The target is a cupin domain-containing protein from Chloroflexota. Its binding site is a pocket lined with hydrophobic side chains and histidines, bordered by a proline-rich loop and a short helix.

Target sequence: MSIVVVGPEDGEQAGGGPIRCRIIEDGSHTEHRLGLIEVVVPPGPAMPPQHIHHKFEEIFIVTKGRLRFTSGDESVDVAAGSCVTVPLGTAHTFSNPFDEPATFINTLTPDLYVEYFRDLGRLPVDEKGLLSPADIGRTMARYHTEVVRSAT

Starting design, a helical minibinder of 73 residues: MDDEELRDLFKSLYEIYEKYKDDPGIYEILSVVLYEIAANYVSNNENAKILFEEFIEKVSKGNKDFYKMFLII

All structures and outcomes here were computed, and none was measured in an experiment.

At the start, the binder's tail of Leu71, Ile72 and Ile73 reached into the pocket. Its second and fourth helices met the target's proline-rich loop, which runs from Pro42 to Pro49.

Round 1 put F52V and E53D into the binder's third helix, and the complex was predicted to be less stable. Phe52 had rested on the target's Pro133, while Glu53 had no steady partner. The variant could not be placed reliably, but losing the aromatic ring against proline seemed the likelier cause.

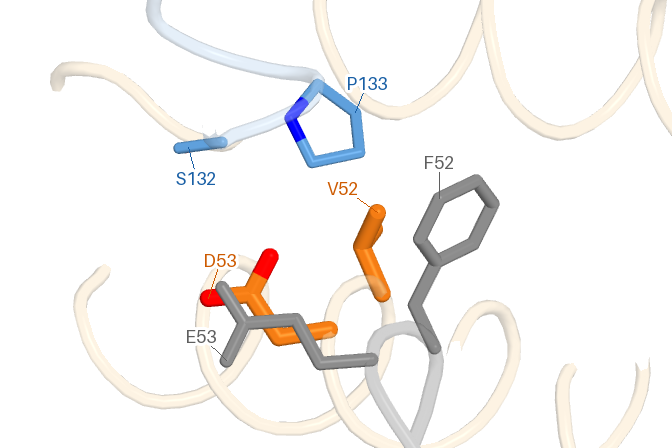
F52V and E53D near the target's Ser132 and Pro133, with old side chains in gray, new ones in orange and target residues in blue. Dashes in these pictures mark polar contacts in a single prediction; a bond that most other predictions lack is treated as absent in the text.

In round 2, our model estimated that E28G, K68M, F70T and L71N together greatly diminished binding. The binder's Lys68 had hydrogen-bonded to the backbone of the target's Pro42 and Gly44, which a methionine side chain cannot do. Its Glu28 had leaned on the target's Met47, Phe70 on Pro133 and Ile136, and Leu71 on Phe94. Any of these losses could have mattered.

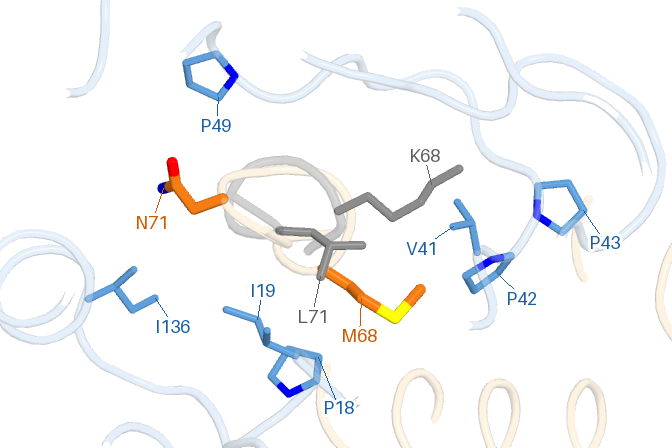
K68M and L71N, with target residues including Ile19, Val41 and Pro42.

For round 3, the model suggested that I56A hindered recognition of the target. The binder's Ile56 had no lasting contact with the target, so contacts did not explain this. The larger side chain may have helped hold the third helix in place.

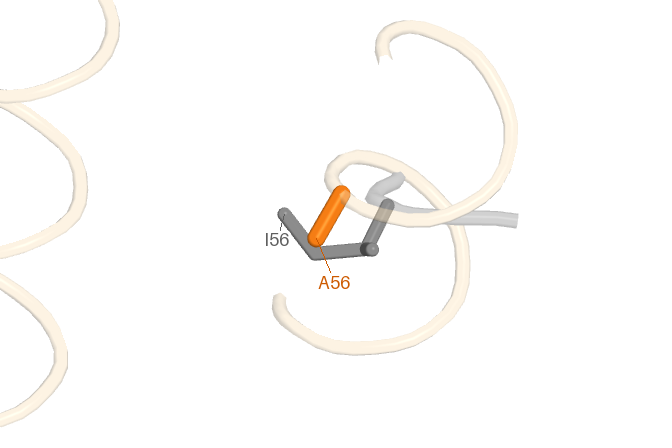
I56A overlaid on the earlier design's pose, with no target residue close enough to draw.

Round 4 brought E18D, S43E, E53D and F66W: likely a better binder than the starting design. Ser43, in a binder loop, had lacked a partner, whereas glutamate formed a salt bridge with the target's Arg138. The binder's new Trp66 grazed the target's Leu130 as well as Ala46, while positions 18 and 53 still made no steady contact. The charge pair was a plausible source of the gain, though it was not tested alone. All four replacements were carried forward.

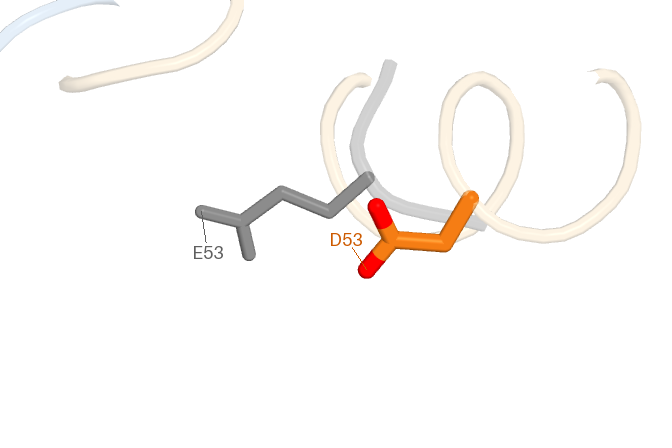
E53D, with no target residue close enough to draw.

With Y27R and Y35R in round 5, predicted affinity fell sharply. These tyrosines in the binder's second helix had covered nonpolar target surface, Tyr27 at Pro45 and Tyr35 at Met140 and Val147. Charged, flexible arginines were probably poor substitutes for flat rings there.

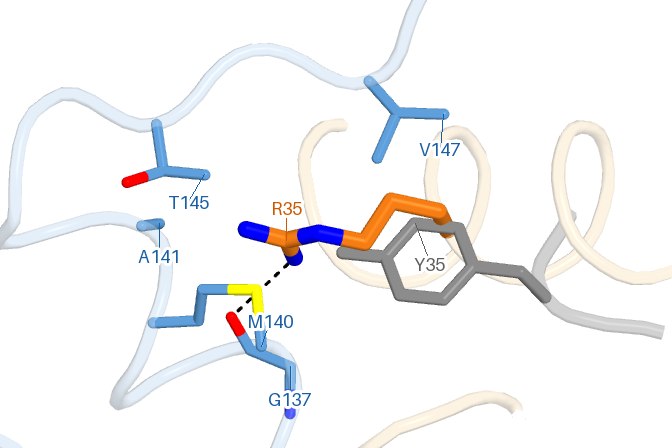
Y35R, with target residues including Met140, Thr145 and Val147.

When the binder acquired S31L in round 6, the modelled complex became far less stable. The binder's small Ser31 had sat against the target's Pro49, and with leucine no dependable binding arrangement emerged. There was probably too little room between helix and loop.

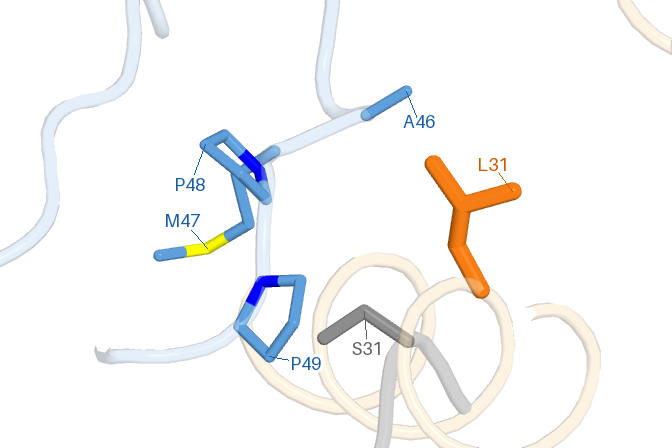
S31L overlaid on the earlier design's pose, beside the target's Ala46 through Pro49.

In round 7, our model estimated that Y27K, E36N, D65S and M69L severely weakened binding. The binder lost the Tyr27 ring that had lain on the target's Pro45. The other positions had made only glancing contacts, Glu36 with the target's Arg149, and Asp65 and Met69 with the proline-rich loop. Their separate effects could not be untangled.

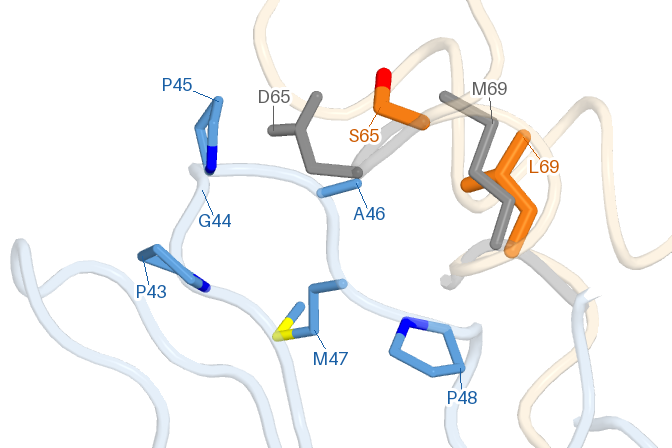
M69L and D65S beside the target's loop from Pro43 to Pro48.

For round 8, the model suggested that Y27F, Y35H, A38E and D65K strongly hindered recognition. The binder's Ala38 had fitted against the target's Pro133, where glutamate would add bulk and charge. Histidine at binder position 35 would offer the target's Met140 and Val147 a smaller, more polar ring. Either might have hurt, as might the two replacements facing the loop.

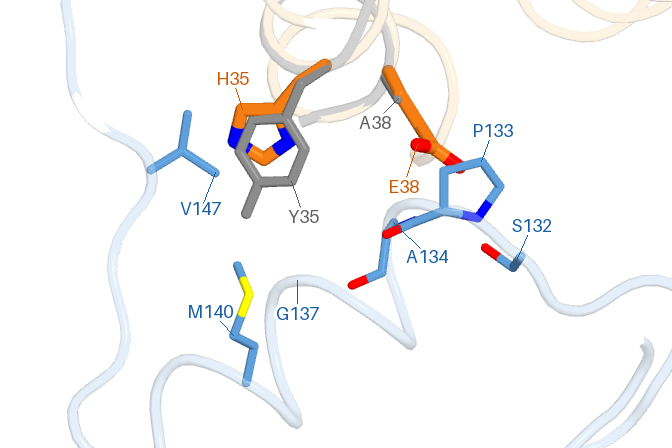
Y35H and A38E overlaid on the earlier design's pose, with target residues including Pro133, Met140 and Val147.

Round 9 tried Y27V, Y35L, W66L and L71W: likely a much poorer binder than the best design so far. Three aromatic side chains shrank, while the binder's Leu71, which had nestled against the target's Phe94, grew considerably. All the new residues were hydrophobic, which suggested that shape mattered as well as greasiness.

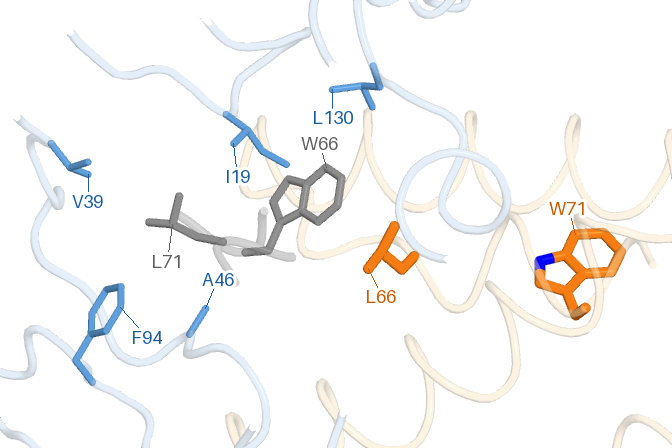
L71W and W66L overlaid on the earlier design's pose, with target residues including Ile19, Phe94 and Leu130.

With I72G in round 10, expected affinity dropped steeply. The binder's Ile72 had pressed against the target's Pro49, His51 and Met140, and its backbone had hydrogen-bonded to Tyr113. Glycine presumably left a cavity and loosened the tail, and the variant found no convincing fit.

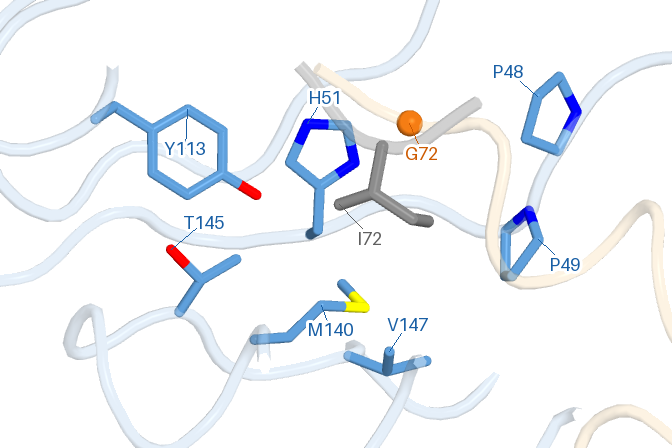
I72G, with target residues including Pro49, His51, Tyr113 and Met140.

When the binder acquired A38G in round 11, the complex was predicted to be more stable. Alanine had sat firmly on the target's Pro133, whereas glycine only brushed Pro133 and Ala134. Elsewhere, the binder's Glu36 settled against the target's Arg149, although its Glu43 drew near the target's similarly charged Asp135. Removing a methyl group may have let the second helix seat more comfortably. The replacement was kept.

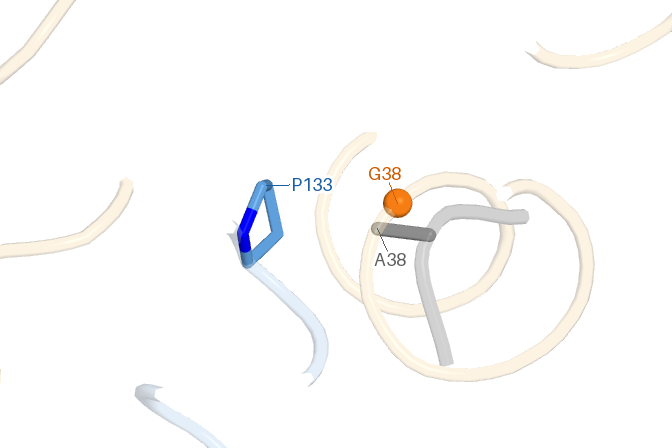
A38G beside the target's Pro133.

In round 12, our model estimated that Y35S and G38I greatly reduced binding. The binder's Tyr35 had spanned the target's Pro49, Met140 and Val147, but serine scarcely reached Val147. Isoleucine made firm contact with the target's Pro133, while the binder's Glu28 lost its hold on the target's Met47 and Gln50. Removing bulk on one turn and adding it on the next may have shifted the helix.

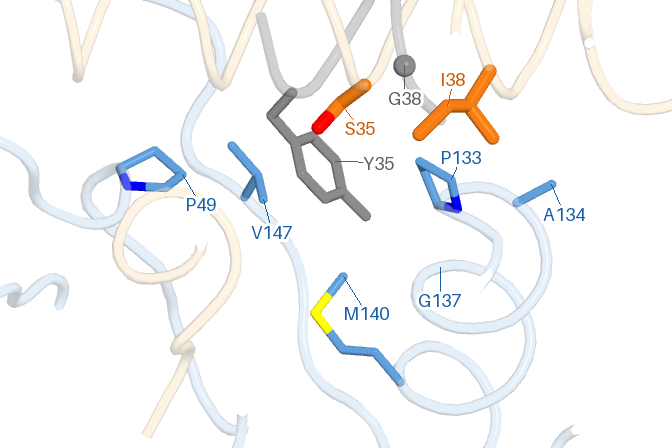
Y35S and G38I, with target residues including Pro49, Pro133, Met140 and Val147.

For round 13, the model suggested that Y27F and N63Y badly impaired recognition. The binder's Tyr27 had covered the target's Pro45 and Ala46, and its loop residue Asn63 had just skimmed that proline. The missing hydroxyl or crowding by the added ring could have been responsible, but the contacts did not settle which.

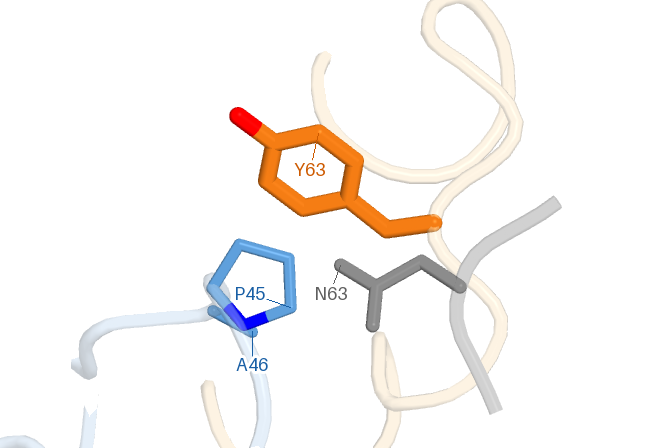
N63Y near the target's Pro45 and Ala46.

Round 14 introduced V32L and E36R in the second helix: likely a poorer binder than the best design so far. Leucine lay against the target's Pro49 and Ser150, where valine had made only light contacts in that area. Arginine hydrogen-bonded to the backbone of the target's Val147 and Val148, but Glu36's salt bridge to the target's Arg149 was gone. The new contacts perhaps failed to repay that loss.

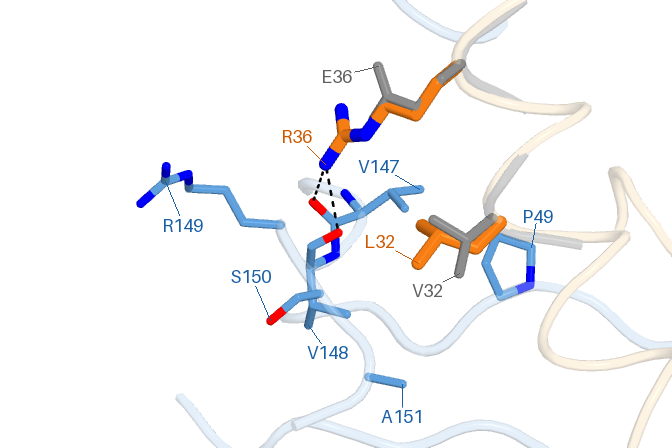
V32L and E36R, with the target's Pro49 and Val147 through Ala151.

With V32A and L71M in round 15, predicted affinity increased. Alanine kept only a faint contact with the target's Pro49, and methionine lay against the target's Ile19 where leucine had met Phe94. The binder's Ser31 traded its contact with the target's Pro49 for a hydrogen bond to the Met47 backbone, while its Glu36 and Phe70 lost some packing. A smaller helix residue, a more flexible tail residue or both may have eased the fit. Both replacements were carried forward.

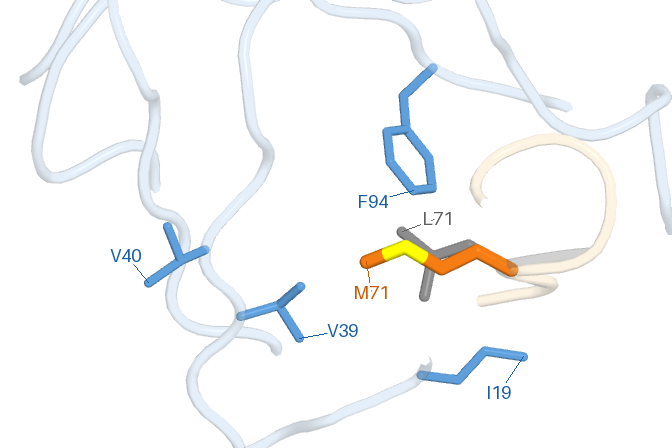
L71M, with the target's Ile19, Val39, Val40 and Phe94.

When the binder acquired M69K in round 16, the computed complex was much less stable. Met69, in the fourth helix, had only lightly touched the target's Ala46 through Pro49. Those contacts hardly explained so large an effect, though burying a charge beside this nonpolar stretch could have been costly.

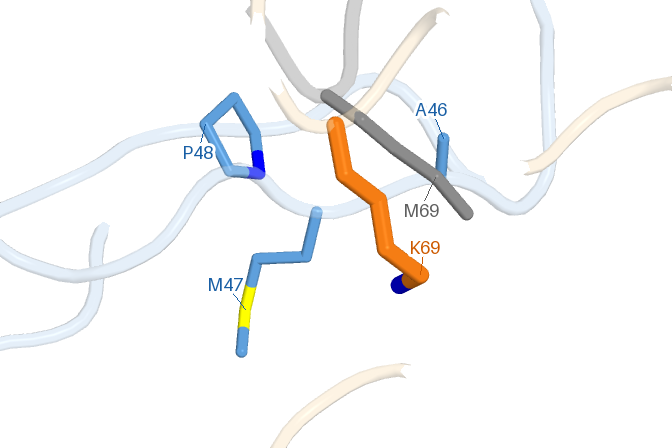
M69K beside the target's Ala46, Met47 and Pro48.

In round 17, our model estimated that S31H, D65R, K68V and I72G sharply diminished binding. The binder's Ser31, Asp65 and Lys68 had all hydrogen-bonded to the backbone of the target's proline-rich loop, and the new side chains were unlikely to preserve that geometry. I72G had also been very damaging on its own.

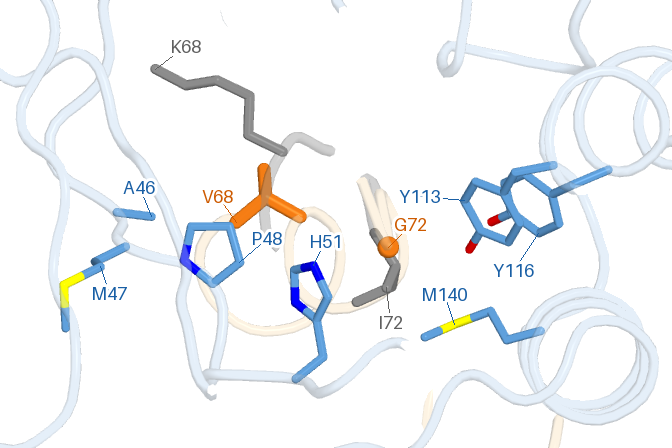
I72G and K68V, with target residues including Ala46, His51, Tyr113 and Met140.

The best design overall came from round 15 and was predicted to bind far better than the start. It carried E18D, V32A, A38G, S43E, E53D, F66W and L71M.

Final sequence: MDDEELRDLFKSLYEIYDKYKDDPGIYEILSAVLYEIGANYVENNENAKILFDEFIEKVSKGNKDWYKMFMII

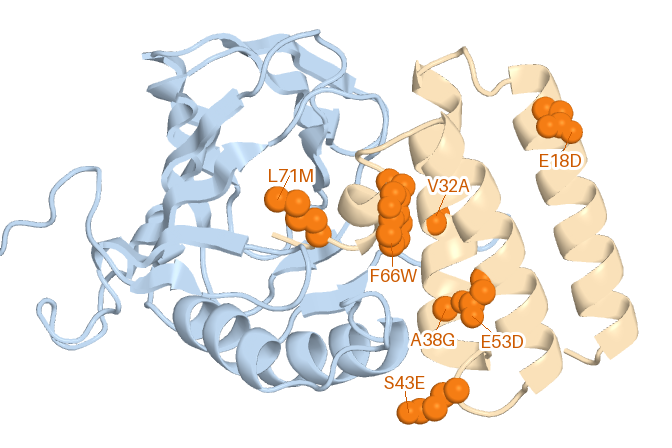
The final complex, with the target in pale blue, the binder in pale orange and side chains that differ from the start as orange spheres.

For this target, the predictions favored a hydrophobic binder tail in the pocket. Ile72 had the most direct support, with Met71 beside it and the unchanged Ile73 lodged among the target's Val39, Phe60, Phe94, Phe104 and Phe117. Along the proline-rich loop, the favored binder offered hydrogen bonds from Ser31, Asp65 and Lys68, and kept an uncharged Met69. Its Tyr27, Tyr35 and Phe52 laid rings on nonpolar patches, and its Glu36 and Glu43 paired with the target's Arg149 and Arg138, although these positions were only varied alongside others.

The predictions also favored small residues on the second helix: serine at 31, glycine at 38 and, less certainly, alanine at 32. They argued against crowding that face, placing lysine at 69 or stripping the side chain from 72.